Substitutions in a nanobody against a ferredoxin-type domain

The target is a 4Fe-4S ferredoxin-type domain-containing protein from Chloroflexota: MTSIVRGIYQINVYKELCKACGLCVAWCPQDVLAADAEGYPITPHLAQCINCKLCERHCPDFAIEVIPPEVEVADVQSILHAR

The starting binder, a nanobody numbered sequentially along its chain, is: QVQLQESGGGLVQAGGSLRLSCAGSGRTSSLSAMAWFRQAPGKEREFVSSIRLRRGSTVYRDSVKGRFTIARDNAANAVYLQMNSLKPEDTAVYYCAALDDYGYQTYWGQGTQVTVSS

Folding the sequences together gives this model.
């Protein structure tokens, strides 16, 4: 039986939409995000992300997205088939 | 339910220093974070620095690291931004902002002008 292993959340920034305002950086409760020299969000501490959605919620330009990692489910499908 | 008032702005020569203050009133015990943003004429508002009020961790935009320091006054509902080695590109209206405990409501101050002459 293999446990569910959760990877690191991914964060996409769509620079064509982003105005580099930094609200996502300011409000991230896990300090995942930082602002580069031009103000665009970067993710120096990506592994700390807990998918709280605050960055998405506060982005006025809808330029940031948190993507769940792939879940490796070796045993769970055989157990959860009863779903 | 939270009001924020910035102070400490002004005119300073390049290389100089200023300290901004942001005083909060109202239900300030329900805040989780405070931050400084700035906006220059014709530009978008941009993040400068933030602090998590309970654990004290701080974040800075890269262009101000080593020059600016955000700190809180635990005895008051206030945060400060110490700005050293100021450059003309730091010229902007500086806004204080705060986030509630649950992370839903952002409160904004009215802004204070900082002008750095070359």
């Amino acid at each position: 039986m293999t446990s569910i292993v959760r990877g690191i959340y991914q964060i996409n920034v769509y620079k064509e939409l982003c105005k580099a305002c930094g609200l996502c950086v300011a409000w991230c409760p896990q300090d995942v995000l930082a602002a580069d020299a031009e103000g665009y969000p970067i993710t120096p501490h990506l592994a700390q992300c807990i998918n709280c959605k605050l960055c998405e919620r506060h982005c006025p330009d809808f330029a940031i997205e948190v993507i769940p990692p792939e879940v490796e489910v070796a045993d769970v499908q055989s157990i959860l088939h009863a779903r | 339910q939270v009001q924020l008032q910035e102070s400490g702005g002004g005119l300073v020569q390049a290389g100089g220093s200023l300290r901004l203050s942001c005083a909060g009133s109202g239900r300030t015990s329900s805040l989780s974070a405070m931050a400084w943003f700035r906006q220059a004429p014709g530009k978008e508002r941009e993040f400068v620095s933030s602090i998590r009020l309970r654990r004290g961790s701080t974040v800075y935009r890269d262009s101000v690291k080593g020059r600016f320091t955000i700190a809180r006054d635990n005895a008051a509902n206030a945060v400060y931004l110490q700005m050293n080695s100021l450059k003309p590109e730091d010229t902007a209206v500086y806004y204080c902002a705060a986030l509630d405990d649950y992370g839903y409501q952002t409160y904004w101050g009215q802004g204070t002008q900082v002008t750095v002459s070359s």

Every structure and binding outcome here comes from computation, not measurement.

1. Q: Do L99V and Y104T, both in the binder's CDR3, together push predicted affinity up or down? A: Down, sharply. In the starting design, which is the first template, L99 rests against target W27 and Y104 against target R57. The mutant has no reliable pose, so its contacts are unknown. Both side chains shrink, but neither substitution can be blamed alone.

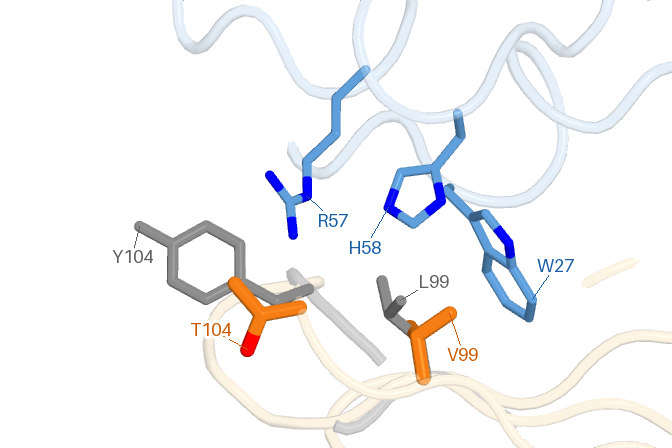
L99V and Y104T laid onto the template's pose near target W27, R57 and H58, with old side chains gray, new ones orange and target residues blue. Only one of the repeated predictions is pictured each time, with dashes for its possible hydrogen bonds; the text follows the consensus of the predictions, so the two can differ.

2. Q: Is G103A in CDR3 worth making? A: Probably not; binding is predicted to fall. The backbone of G103 hydrogen-bonds to target H58, whereas alanine makes no lasting contact. Framework D62 also loses its backbone bond to target A35. Glycine may allow a loop shape that a side chain hinders. The template stays.

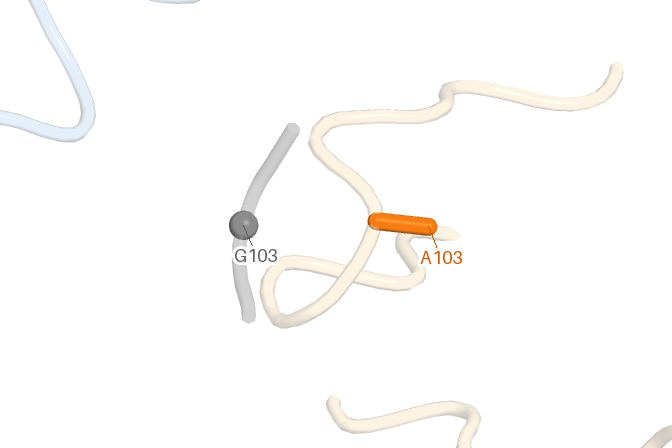
G103A, with the old binder laid onto the new pose and no target residue near enough to draw.

3. Q: Would A33I in CDR1 disrupt binding to the target? A: No, it enhances predicted binding. Alanine touches only target W27, while isoleucine reaches P29 too, plausibly covering more of this nonpolar patch. Binder R52 gains hydrogen bonds to the backbone of target A26 and C28 and a salt bridge with D31, although G103 loses its bond to target H58. This mutant becomes the template.

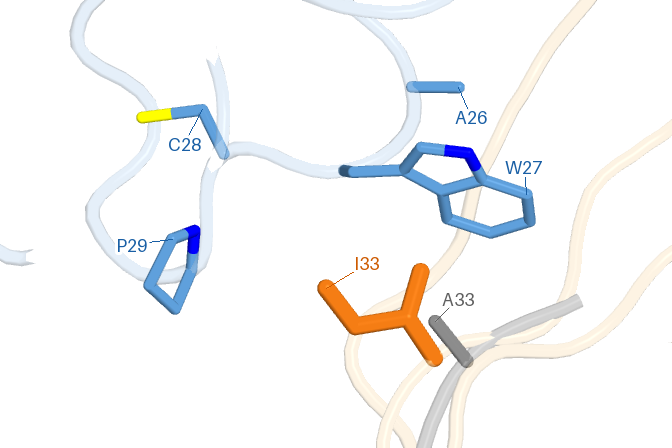
A33I beside target A26, W27, C28 and P29.

4. Q: Is the CDR3 mutant A98K a weaker or stronger partner for the target? A: Weaker, the model suggests. Either residue only grazes target W27. Binder Y104 loses its contact with target L54 and its backbone bond to H58, while L99 and G103 pick up H58 and S50 bonds to the backbone of target A26. These mixed shifts do not explain the decline. A98 is kept.

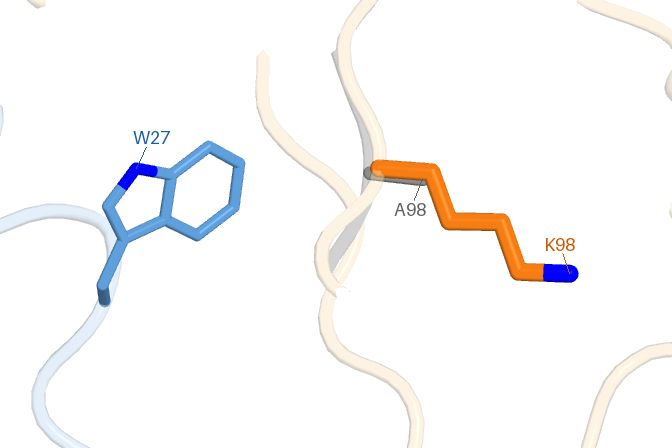
A98K beside target W27.

5. Q: Which binds more strongly, the CDR2 mutant R52K or the template? A: The mutant is predicted to be stronger. Arginine hydrogen-bonds to the backbone of target V25, A26 and C28, lies against P29 and forms a salt bridge with D31. Lysine keeps all but the V25 and A26 bonds. In CDR3, G103 regains target H58 as Y104 lets go of L54 and H58. The contacts give no clear reason for the gain, though the smaller charged tip may fit these surroundings better. R52K joins A33I in the template.

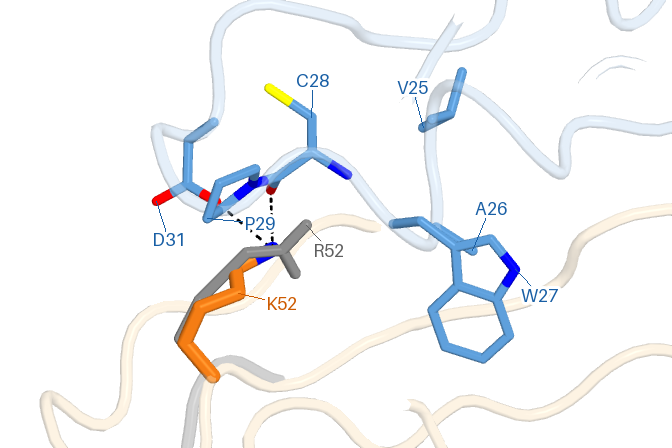
R52K beside target V25, A26, W27, C28, P29 and D31.

6. Q: Relative to the template, is the CDR3 mutant L99P a tighter or a looser binder? A: Much looser, by prediction. Proline still meets target W27, as leucine does, and binder T106 even gains a hydrogen bond to that tryptophan. The contacts therefore leave the drop unexplained; proline's rigid ring and missing backbone NH may strain the loop. L99 stays.

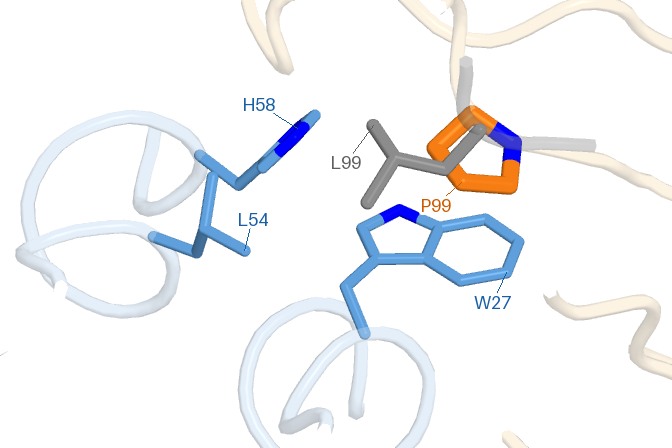
L99P beside target W27, L54 and H58.

7. Q: Which way does G103L in CDR3 move the binder's affinity? A: Down, in the prediction. Like alanine, leucine gives up glycine's backbone bond to target H58 and finds no stable contact of its own. Binder Y104 now touches target L54, apparently without making up the difference. Both results suggest that this position is best without a side chain. The template is unchanged.

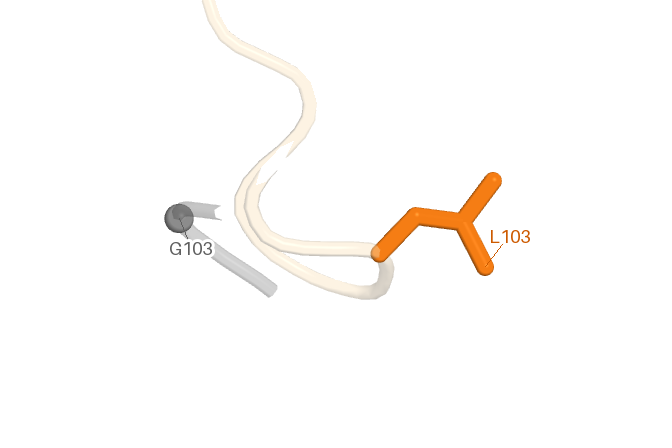
G103L, with the old binder laid onto the new pose and no target residue within drawing range.

8. Q: Is it worth making S50K and R55H together in CDR2? A: Probably, yes; a gain in binding is predicted. S50 merely sits against target A26. Lysine keeps that contact, hydrogen-bonds to the backbone of V25, A26 and C28, and forms a salt bridge with D31. Its positive tip should suit this cluster of carbonyl oxygens at the end of a target helix. Histidine gives up R55's bond to the target P29 backbone and its salt bridge with D31, making no persistent contact. Binder K52 moves its bond from target C28 to P29 and leans on D31 instead of P29, while framework E44 meets target K19. This comparison cannot divide the credit, and both substitutions enter the template.

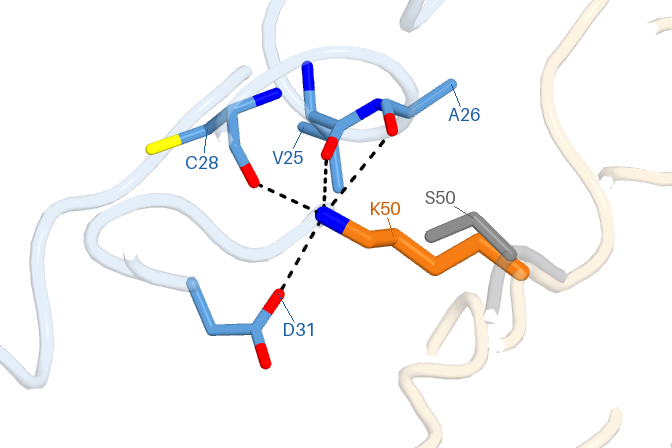
S50K beside target V25, A26, C28 and D31.

9. Q: Would reverting K50S in CDR2, while keeping H55, disrupt binding? A: Yes, predicted binding is weakened. Serine still touches target A26 but loses lysine's backbone bonds and its salt bridge with D31. Binder K52 returns to bonding with target C28 and resting on P29, which seems an incomplete replacement. With position 50 isolated, the lysine shows a contribution of its own, and it is retained.

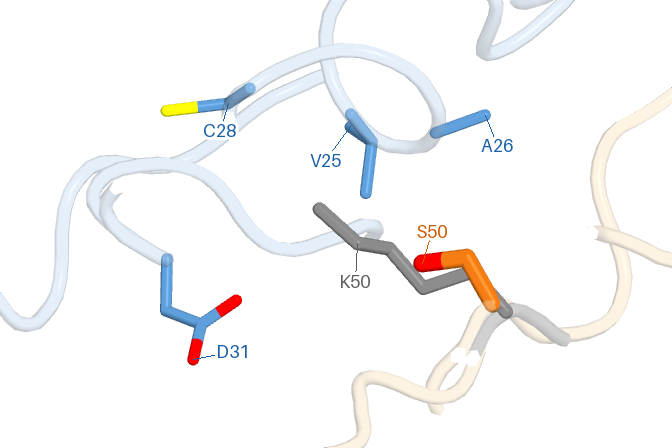
K50S beside target V25, A26, C28 and D31.

10. Q: Does Y102G in CDR3 make the binder a weaker or stronger partner? A: Apparently neither, according to the model. Tyrosine only brushes target L54, and glycine has no regular contact. The ring seems to add little to the interface, which would explain why removing it costs so little. The template keeps Y102.

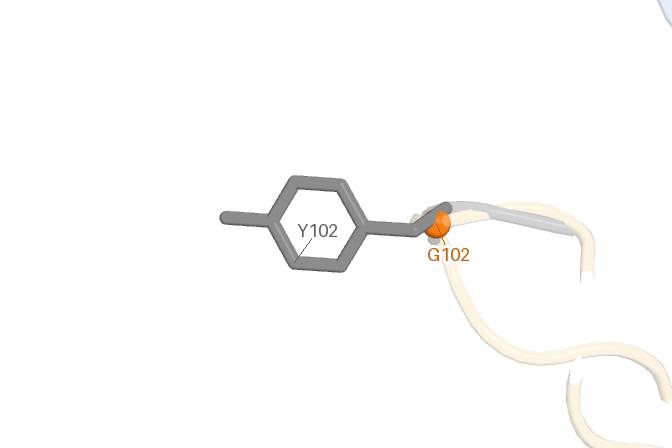
Y102G, with no target residue close enough to show.

11. Q: How does the CDR3 mutant Y104N rank against the template? A: They look equivalent in predicted binding. Tyrosine lies against target R57, whereas asparagine hydrogen-bonds to it. Arginine can pair with an aromatic ring or a polar oxygen, so one interaction may stand in for the other. Y104 stays.

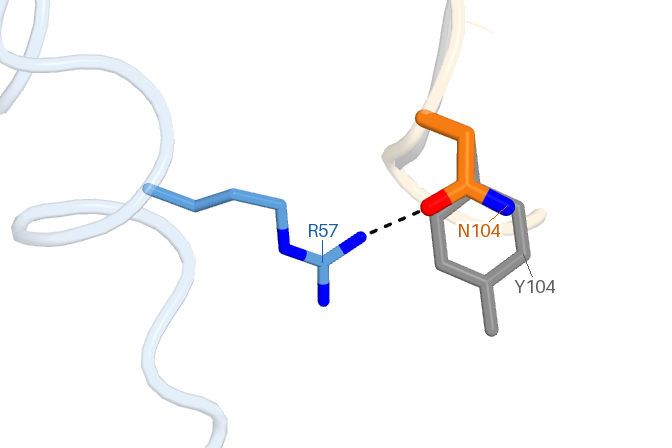
Y104N beside target R57.

12. Q: Compared with the template, does the CDR2 mutant S57F bind more tightly or more loosely? A: Far more loosely, the prediction says. Serine hydrogen-bonds to target D31; phenylalanine can only press against it. Binder V59 loses D31 and G103 loses target H58, although framework F37 gains target W27. A bulky nonpolar ring is probably a poor neighbour for a carboxylate that needs polar partners. S57 is kept.

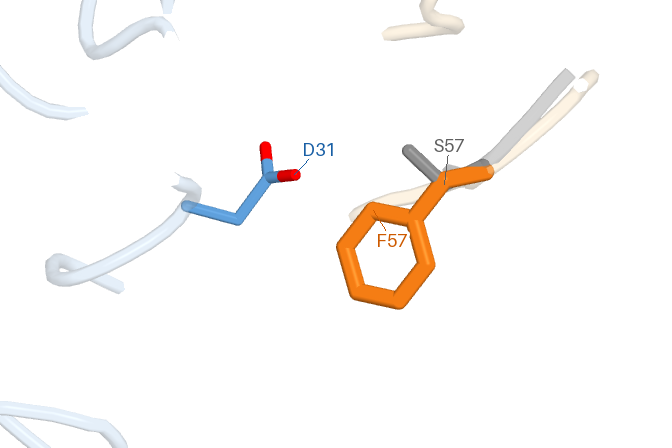
S57F beside target D31.

13. Q: Does L99W in CDR3 raise or lower affinity? A: It lowers predicted affinity greatly. Leucine fits against target W27, but with tryptophan the model finds no dependable pose, so no new contacts can be described. The large ring may be too much for the space leucine occupies. The template stands.

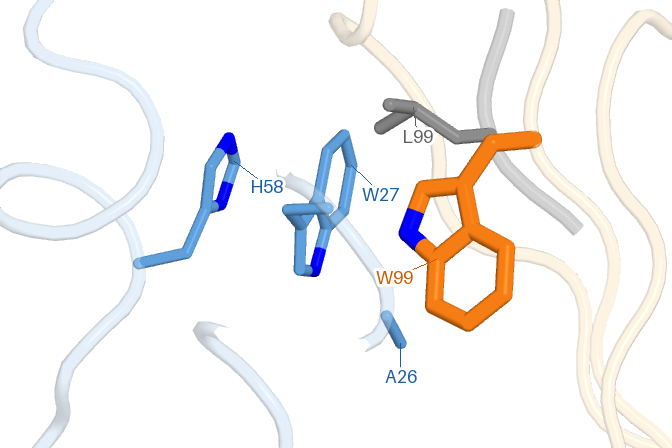
L99W beside target A26, W27 and H58.

14. Q: Are I33Y in CDR1 and Y102L in CDR3 worth making as a pair? A: Probably not; binding is predicted to fall steeply. In this template I33 contacts target W27, and tyrosine touches both W27 and P29. Position 102 swaps a glancing contact with target L54 for one with R57. Binder T106 gains a bond to target W27, but S57 loses its bond to D31, K52 no longer rests against D31, and D62 leaves target A37. Crowding by Y33 is plausible, especially as position 102 tolerates glycine, but neither substitution is tested alone. Both are dropped.

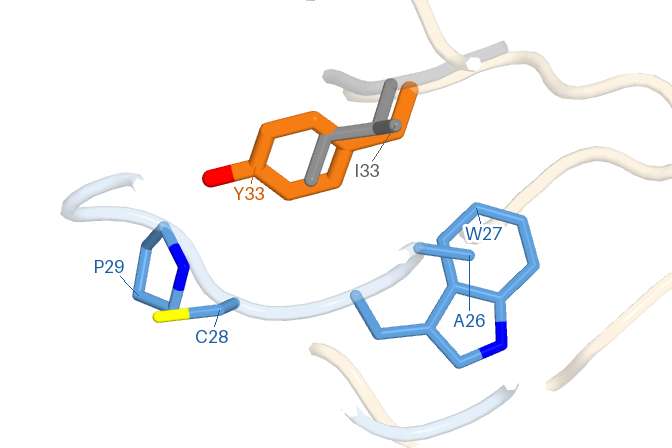
I33Y beside target A26, W27, C28 and P29.

15. Q: Would reverting K52R in CDR2 disrupt binding? A: No, predicted binding looks undisturbed. Both residues bond to the backbone of target P29 and form a salt bridge with D31, and arginine also rests against P29. Lysine's earlier advantage thus seems to depend on context: with binder K50 and H55 present, either positive residue serves. The template keeps K52.

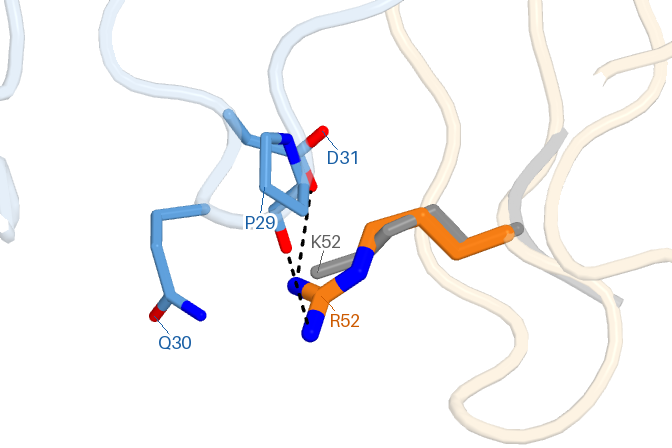
K52R beside target P29, Q30 and D31.

16. Q: Is the CDR1 reversion I33A a weaker or stronger partner for the target? A: Weaker, as modelled. Alanine still touches target W27, and binder T106 gains a bond to it. However, K52 stops leaning on target D31, and D62 loses both its backbone bond to target A35 and its contact with A37. Isoleucine is again preferred, perhaps because its bulk helps seat the whole binding face. I33 stays.

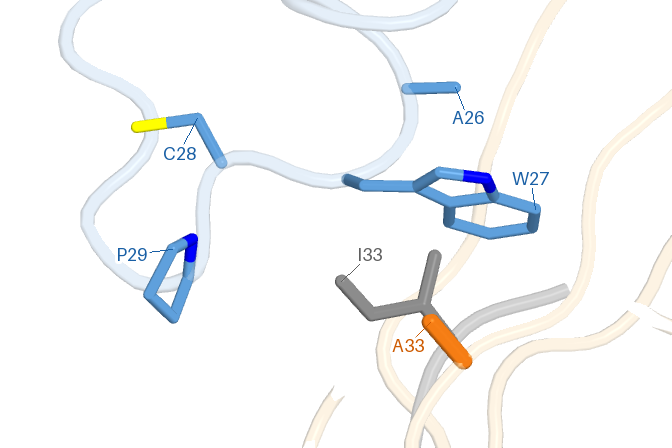
I33A beside target A26, W27, C28 and P29.

17. Q: Which binds the target more strongly, the CDR3 mutant L99I or the template? A: Neither; their predicted binding is about equal. Isoleucine keeps leucine's contact with target W27 and also reaches H58. Set beside the proline and tryptophan results, this suggests that the position suits an aliphatic side chain of about leucine's size. L99 is retained.

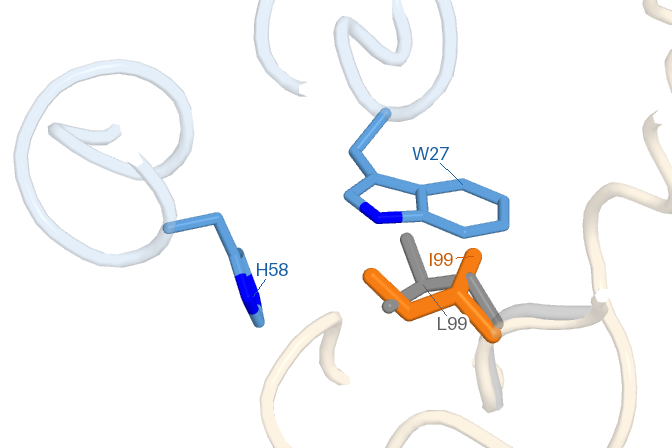
L99I beside target W27 and H58.

18. Q: With K50S and K52R both reverted in CDR2, is the binder tighter or looser than the template? A: Much looser, by prediction. Serine keeps only the contact with target A26. Arginine leaves the P29 backbone and takes over K50's bonds to V25, A26 and C28, still pairing with D31, while binder G103 loses target H58. K52R alone is neutral and K50S alone costs less than the pair, so arginine seems to match lysine only when K50 is present. The template stays.

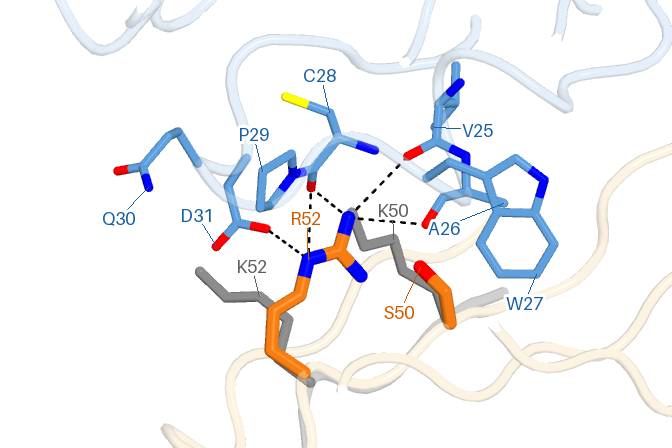
K50S and K52R beside target V25, A26, W27, C28, P29, Q30 and D31.

The best design overall is mutant 8, which carries A33I, S50K, R52K and R55H. It has a confidently modelled interface and is predicted to bind far better than the start: QVQLQESGGGLVQAGGSLRLSCAGSGRTSSLSIMAWFRQAPGKEREFVSKIKLRHGSTVYRDSVKGRFTIARDNAANAVYLQMNSLKPEDTAVYYCAALDDYGYQTYWGQGTQVTVSS

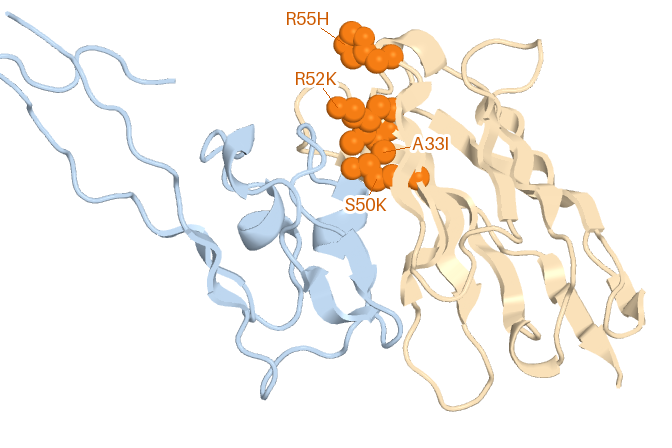
The whole final complex, with the target pale blue, the binder pale orange and side chains that differ from the start as orange spheres.

The predictions favor a nonpolar cradle for target W27, formed by binder I33, A35, A97, L99 and T106. Isoleucine is preferred to alanine at 33, and leucine or isoleucine suits 99. Around target D31 and the backbone from V25 to P29, they favor positive and polar groups: lysine at binder position 50, lysine at 52 (or arginine, given K50), and the small hydrogen-bonding serine at 57. Glycine is favored at 103, near target H58.

The binder's framework supplies the rest of the modelled interface, though none of it is varied here. F37, F47 and W108 cover target G22, L23, V25 and A26, E44 meets target K19, and R61 and D62 hold the target's A35 to A37 stretch. There is apparent freedom at binder 102, which accepts glycine, and 104, which accepts asparagine; H55 makes no lasting contact.

The predictions argue against proline or tryptophan at 99, phenylalanine at 57, lysine at 98, alanine or leucine at 103, and giving up K50. They also disfavor the pairs L99V with Y104T and I33Y with Y102L, without showing which member is responsible.